# Side-chain replacements in a nanobody against an actinomycete HIT family protein

The starting design is a 120-residue nanobody (VHH) modelled against a HIT family protein from Actinomycetes, where it spans a helical surface and a neighbouring strand and loop.

Target sequence: MLLPVRWPRAQRRPVQACMRIRINASLGLPKLARVVTLLTSTKGSRPMPASSPPAGCLFCQSTNAELNKIVADNKTCYARWDNFPASDGHLEIVPKRHVVSFFELTPEEVQDAYALMVEAREAVAKRWNAQGYTIGVNEGRAAGRTVDHLHIHLIPRYFGDVPDPRGGVRRILPDCDPDSWAKPRREPVGSTI

Starting nanobody: QVQLVESGGALVQPGGSLRLSCAASGRVFSIHSWRWYRQAPGKEREWVAYILVSSGIALYEDSVKGRFTISRDDARNTVYLQMNSLKPEDTAVYYCAALAVDDGGIDLYWGQGTQVTVSS

The two are predicted to dock like this:
């Protein structure tokens, strides 16, 4: 009798027990608020608000502690905890400049984003014993972008967080079949993938 | 809990040099990066320099590149800012910060600041 193979359960803590974000209000918040405010200012060519609220760009309001729980920042980027974490330690790397596309980043922004992701991942690994990471961008509406300000997800992964983690990012398309490359006697490489 | 204390701020003539230090104390599991910020009178606090502990990669704000050097001593949980060719516009309170993991989780910890004044 064949028994189903089970992934080991990840070591997990309740979300409320794992997520403690401390912001020193005297040192961090006013600076980021003023930087974001200055960057959103235009030379008077932008239309005045027509009694409507701002477009609601969460990520431009990086210094609003009610909206953004900051992990760390550098010259051009900041890291923030996700408001609706997919896993313990889920965060985003966000350019301070209002830029929509990953492909519009400057070389400096790319370097800053990578450096910030490295340090954030190291801290997350120490804090939660993350066993893997899914990293990605929802580039364009077809890929599910709903906010027009670039944010690069870092999603920690734990054994047992899904029944079968094979496929990885391919699983965002529901008909993904990871057995297609793990099956014995597969068809020649490069013919269908 | 992690506490940071800066030292080494002073009055110095233009063209002079200073070395700032910042030591971490308390119960810390790990420090992942160090930063220096500065705030001039009547201005916003600005990022100055950064170092990643694991690799030693350092980044600098444009106006200090080639004049300032960030370094650290991991055995002493201490970061340094060597400031050369100082200018009057470098006058500010200098703050260190560290991304650290402790009993309370992951936080960016801040020091109280040290005054640097560059004037003739």
């Amino acid at each position: 009798m064949l028994l189903p193979v089970r992934w080991p359960r990840a070591q997990r803590r309740p979300v409320q027990a794992c997520m403690r974000i401390r912001i020193n209000a005297s040192l961090g918040l006013p600076k980021l608020a003023r930087v974001v405010t200055l960057l959103t200012s235009t030379k008077g060519s932008r239309p005045m608000p027509a009694s409507s609220p701002p477009a609601g760009c969460l990520f431009c309001q990086s210094t609003n502690a009610e909206l953004n729980k900051i992990v760390a920042d550098n010259k051009t980027c900041y890291a923030r905890w996700d408001n609706f974490p997919a896993s313990d330690g889920h965060l985003e790397i966000v350019p301070k400049r209002h830029v929509v596309s990953f492909f519009e980043l400057t070389p400096e922004e790319v370097q800053d984003a990578y450096a910030l992701m490295v340090e954030a991942r190291e801290a997350v690994a120490k804090r939660w014993n993350a066993q893997g990471y899914t990293i990605g961008v929802n580039e364009g509406r077809a890929a599910g972008r709903t906010v027009d300000h670039l944010h690069i997800h870092l999603i920690p992964r734990y054994f047992g967080d899904v029944p079968d983690p094979r496929g990885g990012v391919r699983r965002i398309l529901p008909d993904c079949d990871p057995d297609s490359w793990a099956k014995p006697r597969r068809e020649p490489v490069g013919s269908t993938i | 809990q992690v506490q940071l204390v800066e030292s080494g701020g002073a009055l110095v003539q233009p063209g002079g040099s200073l070395r700032l230090s910042c030591a971490a104390s308390g119960r810390v599991f790990s420090i992942h990066s160090w930063r220096w910020y500065r705030q001039a009178p009547g201005k916003e606090r600005e990022w100055v320099a950064y170092i990643l502990v694991s690799s030693g990669i350092a980044l600098y704000e444009d106006s200090v590149k080639g004049r300032f050097t960030i370094s650290r001593d991991d055995a002493r949980n201490t970061v340094y800012l060597q400031m050369n060719s100082l200018k009057p516009e470098d006058t500010a309170v200098y703050y260190c910060a560290a991304l650290a993991v402790d009993d309370g989780g992951i936080d960016l910890y801040w020091g109280q600041g040290t005054q640097v004044t560059v004037s003739s």

All structures and binding effects described here are computed predictions, not measurements. Numbering is sequential along each chain and follows no antibody scheme.

Binder S33, R35 and Y50 converge on the target's helical E119 through hydrogen bonds and a salt bridge. In CDR3, binder V101 and I106 cover the patch around target A123 and R127. Framework residues Y37, W47 and D62 meet the target's strand and loop at D73, N74 and K75. This design is the first running best.

## 1. D107Q

D107Q removes a charge from a CDR3 position with no steady target contact. The predicted interaction is essentially undisturbed, and the starting design stays. Although the pose shifts, Q107 also lacks a lasting contact, which suggests that this charge contributes little.

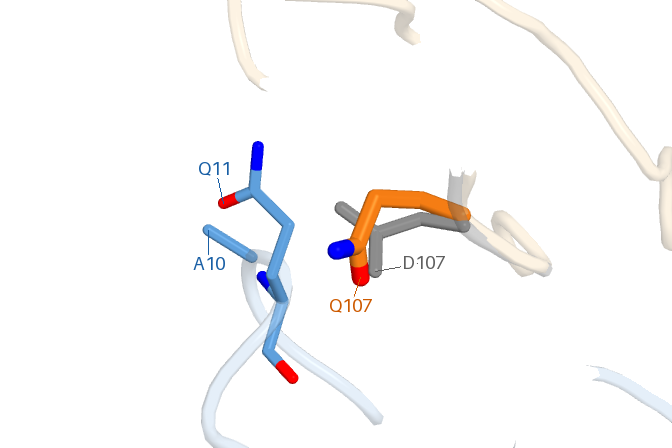
D107Q near target A10 and Q11, with the old binder laid onto the new pose (old side chain gray, new orange, target residues blue). These views use one predicted model apiece and draw its polar contacts as dashes; the text goes by what most predictions agree on, which may be fewer bonds.

## 2. S30G

S30G removes a CDR1 side chain that rests against target K126. The variant's affinity is estimated to be far lower than that of the running best. No reliable pose emerges. Glycine may both forfeit the contact and loosen the loop.

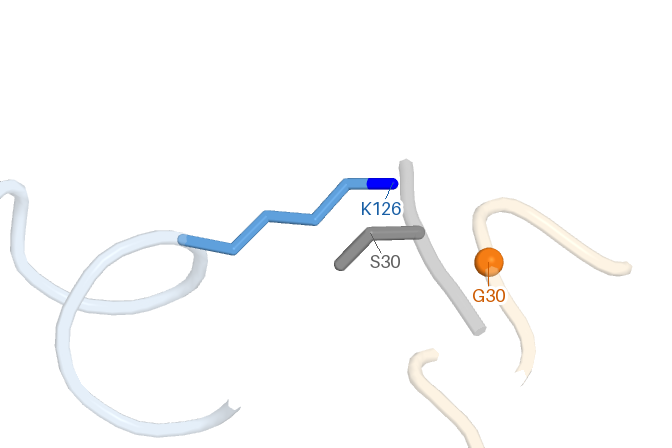
S30G beside target K126.

## 3. H32F and D107P

H32F replaces a CDR1 histidine lying against target E122 and A123, while D107P alters the noncontacting CDR3 position. Predicted target engagement is sharply reduced, and the binder's placement is uncertain. The phenyl ring may fit poorly or proline may distort CDR3, but the two cannot be separated.

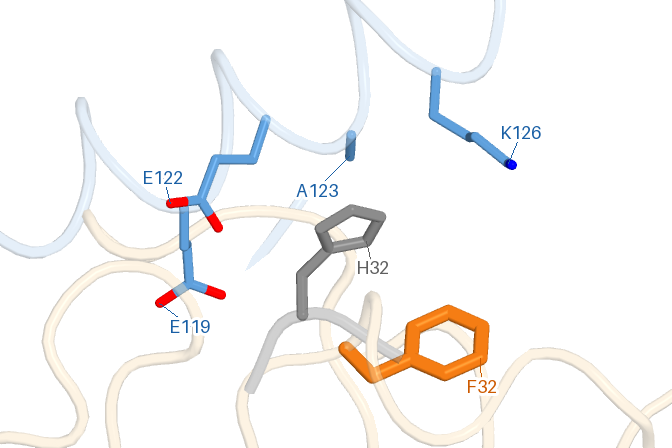
H32F overlaid on the earlier pose, with target E119, E122, A123 and K126.

## 4. I106D

I106D replaces the CDR3 isoleucine nestled among target W81, A123, V124, R127 and W128. With this replacement, the modelled interaction is severely undermined. No convincing complex forms, plausibly because burying a carboxylate in this largely nonpolar patch is costly, even near an arginine.

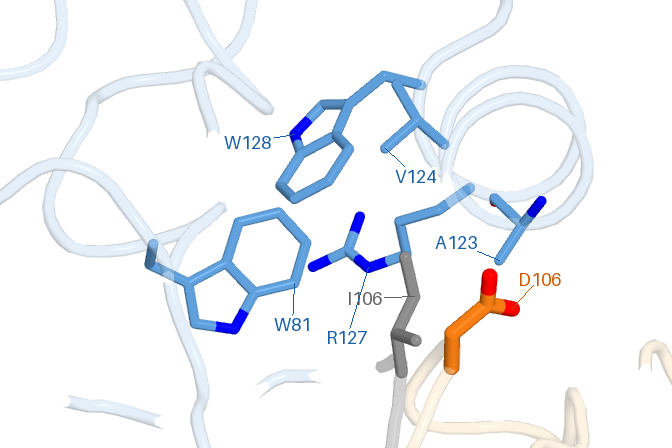
I106D overlaid on the earlier pose, with target W81, A123, V124, R127 and W128.

## 5. I106F

I106F offers an aromatic ring to the same patch, where isoleucine touches both target W81 and W128. Estimated affinity is far below that of the running best, with no dependable pose. Hydrophobicity alone seems insufficient, and the ring may be too large or the wrong shape.

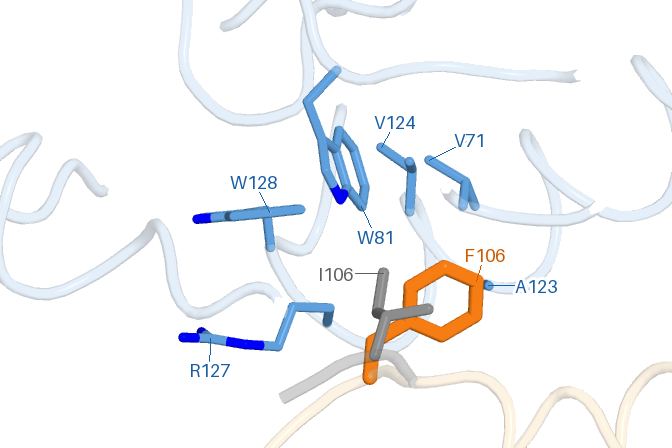
I106F overlaid on the earlier pose, with target V71, W81, A123, V124, R127 and W128.

## 6. S30M and Y109S

S30M lengthens the CDR1 residue touching target K126, and Y109S shrinks a CDR3 residue without a steady target partner. Predicted engagement is comparable to the running best, so neither is kept.

M30 still meets target K126, and S109 makes no persistent contact. In the shifted pose, binder H32 gains hydrogen bonds to the backbone of target E119 and A123, while binder L52 loses its contact with E119. These changes may offset each other.

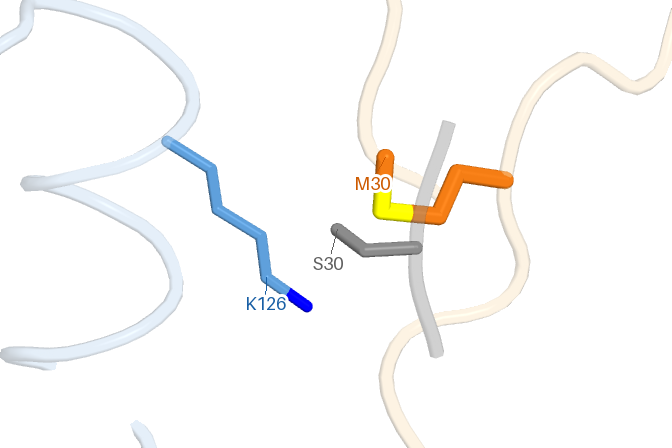
S30M beside target K126.

## 7. S30D and L99F

S30D places an acid at the CDR1 contact with target K126, and L99F enlarges a CDR3 leucine touching target V71, A72 and E119. Together they greatly weaken the computed interaction and leave the pose unresolved. Crowding by phenylalanine or a disturbed CDR1 could be responsible.

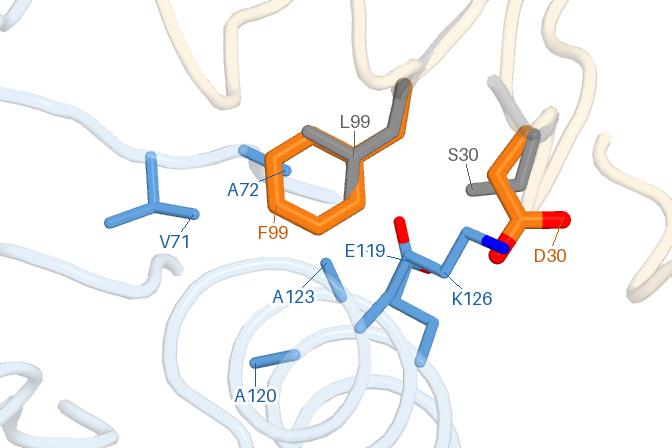
L99F and S30D overlaid on the earlier pose, with target V71, A72, E119, A123 and K126.

## 8. W34V and A58I

W34V in CDR1 and A58I in CDR2 change residues that have no steady target contact. The variant's affinity is estimated to be higher, and it becomes the running best.

Neither new side chain holds a target contact, but the pose shifts and binder E61 now lies against target K75. Contacts at the replaced positions do not explain the gain. One or both replacements may act indirectly, by reseating the loops.

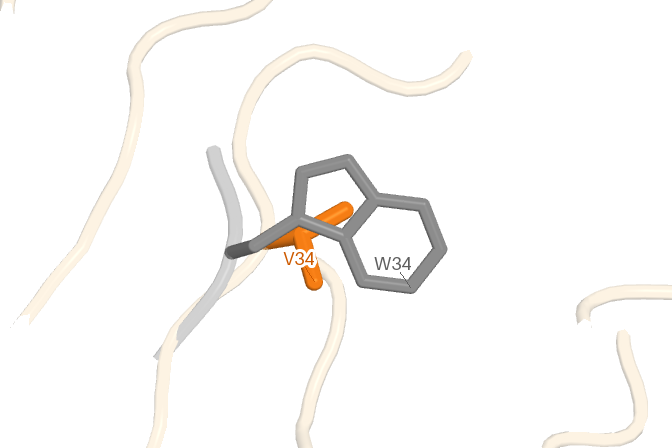
W34V, with no target residue close enough to be drawn.

## 9. S30D and L59F

S30D again alters the serine against target K126, now with L59F at a CDR2 leucine that grazes target Q111, D112 and A115. Predicted engagement drops steeply relative to the running best, and no trustworthy pose results. Both aspartate variants fare poorly, which casts suspicion on D30 despite the nearby lysine, though neither isolates it.

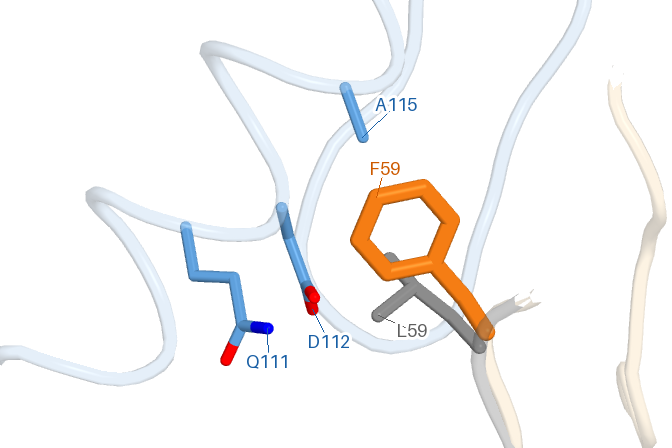
L59F overlaid on the earlier pose, with target Q111, D112 and A115.

## 10. L52H

L52H replaces a CDR2 leucine resting on target V118 and E119. The predicted interaction is reinforced, and H52 joins V34 and I58 in the running best.

The pose shifts, and H52 both lies against target E122 and hydrogen-bonds to it. Histidine probably suits this acidic stretch because it retains packing surface while adding a donor that leucine lacks.

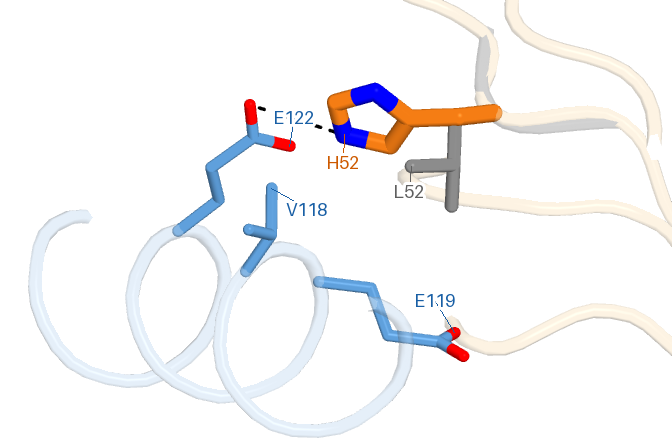
L52H with target V118, E119 and E122, the old binder laid onto the new pose.

## 11. V34I and G105L

V34I slightly enlarges a noncontacting CDR1 residue, and G105L adds a side chain where CDR3 brushes target R127. Affinity is estimated to be much lower than that of the running best, and the binder finds no clear placement. Glycine may permit a turn that seats neighbouring I106, although V34I could also contribute.

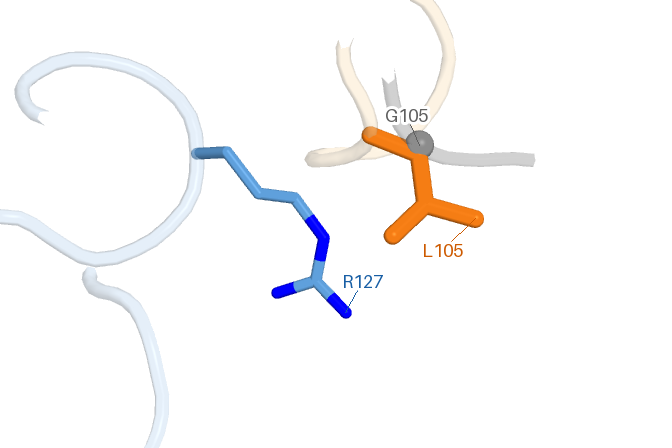
G105L overlaid on the earlier pose, with target R127.

## 12. I106T

I106T puts a smaller, polar residue at the CDR3 contact with target W81, A123, V124, R127 and W128. Modelled engagement is greatly reduced, without a credible pose. Threonine keeps isoleucine's branching but loses nonpolar surface. Taken with aspartate and phenylalanine, it suggests that the site needs both hydrophobicity and a close fit.

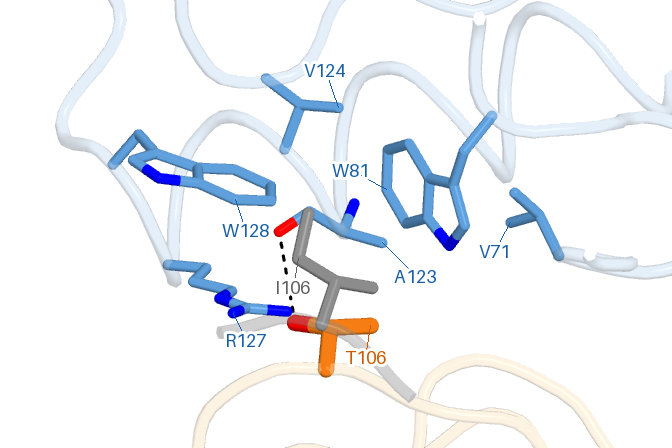
I106T among target V71, W81, A123, V124, R127 and W128.

## 13. Y50D

Y50D replaces the CDR2 tyrosine that leans on target E119 in the running best. The change severely undermines the predicted interaction, and no pose is well supported. Losing the ring and bringing a negative charge toward the glutamate are both likely penalties.

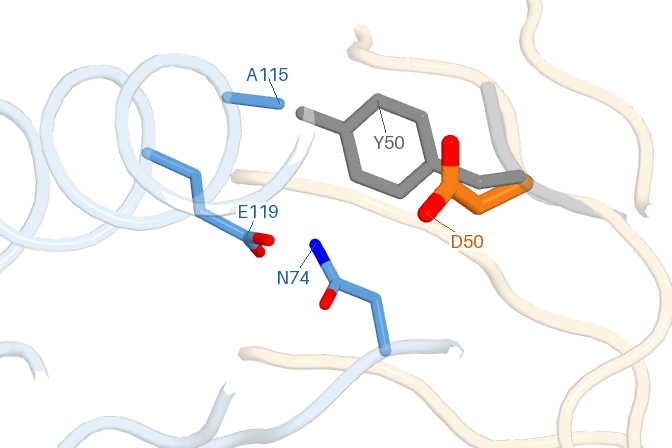
Y50D overlaid on the earlier pose, with target N74, A115 and E119.

## 14. G26D

G26D changes a CDR1 glycine with no steady target contact. Estimated affinity falls far below that of the running best, and the complex is poorly defined. The contacts offer no explanation, though the loop may need a backbone conformation that favors glycine.

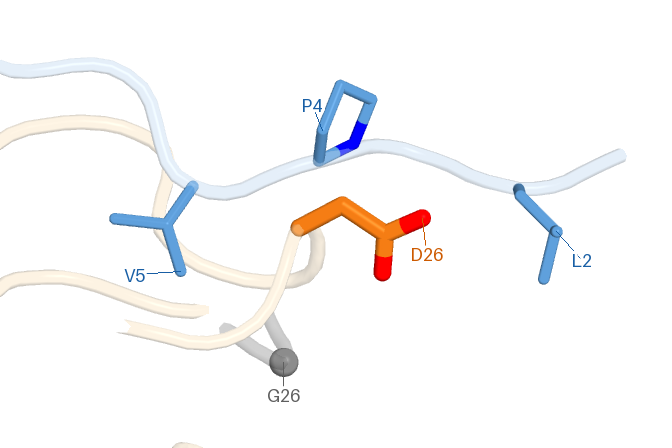
G26D overlaid on the earlier pose, with target L2, P4 and V5.

## 15. H32I and V53F

H32I replaces the CDR1 histidine that now hydrogen-bonds to target E122 and touches E122 and A123. V53F enlarges a CDR2 residue without a steady target partner. Predicted engagement improves, and both are carried into the running best.

I32 gives up the hydrogen bond but spreads across target E119, E122, A123 and K126, while F53 makes no lasting contact. Binder S30 gains a hydrogen bond to target K126, and binder H52 reaches target E119. Broader packing along the helix is a plausible cause, but an indirect role for F53 cannot be excluded.

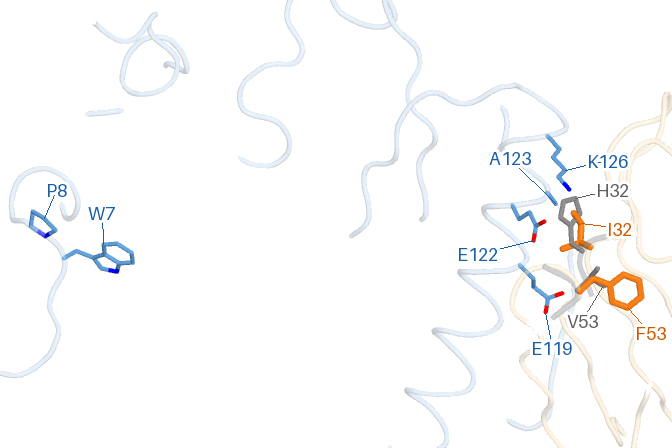
H32I and V53F with target W7, P8, E119, E122, A123 and K126.

## 16. L99H

L99H replaces the CDR3 leucine that now rests against target E119. The computed interaction is greatly weakened, and the running best stays. No pose can be assigned with confidence. As in the phenylalanine variant, a rigid ring may fit badly where leucine sits.

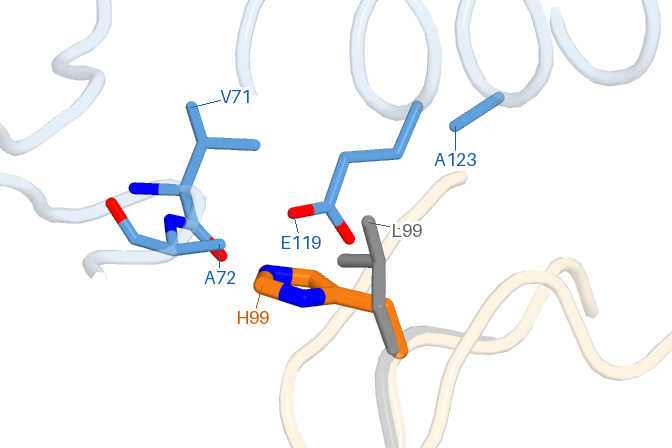
L99H overlaid on the earlier pose, with target V71, A72, E119 and A123.

## The best design and what the target wants

The best design comes from step 15. It carries H32I, W34V, L52H, V53F and A58I, has a confidently modelled interface, and is predicted to bind far better than the start.

Final nanobody: QVQLVESGGALVQPGGSLRLSCAASGRVFSIISVRWYRQAPGKEREWVAYIHFSSGIILYEDSVKGRFTISRDDARNTVYLQMNSLKPEDTAVYYCAALAVDDGGIDLYWGQGTQVTVSS

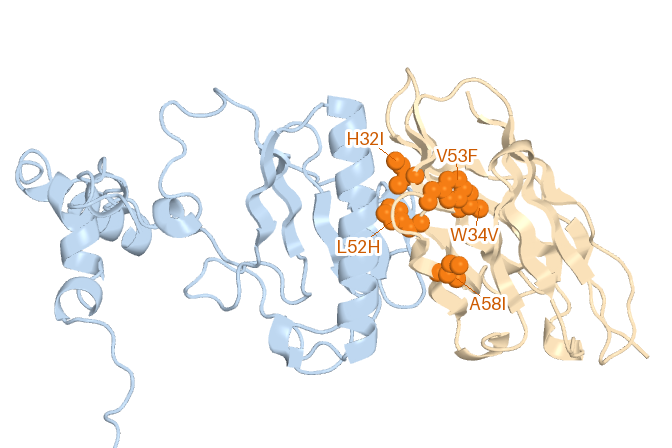
The final complex, with the target pale blue, the binder pale orange and side chains that differ from the start as orange spheres.

The predictions favor hydrogen-bond donors facing the target's acidic residues. Binder S33 and R35 engage target E119, with the binder's Y50 ring alongside, while binder H52 and S54 bond to target E122. At the strand and loop, binder R35 and Y37 bond to target D73, binder W47 covers target N74 and K75, and binder D62 forms a salt bridge with that lysine. Of these binder positions, only 50 and 52 are varied here.

Nearby, the models favor medium-sized aliphatic side chains on the binder: I106 against target W81 and W128, L99 against target E119, and I32 and the unvaried V101 around target A123. Serine suits binder position 30 beside target K126, and methionine appears tolerable. Binder V34, I58 and F53 accompany predicted gains without steady contacts, although, like I32, they enter only in paired replacements.

The predictions argue against aspartate at binder positions 26, 50, 106 and possibly 30, glycine at 30, and a bulky ring or small polar residue at 106. They also disfavor histidine at 99 and, less certainly, phenylalanine at 99 or leucine at 105.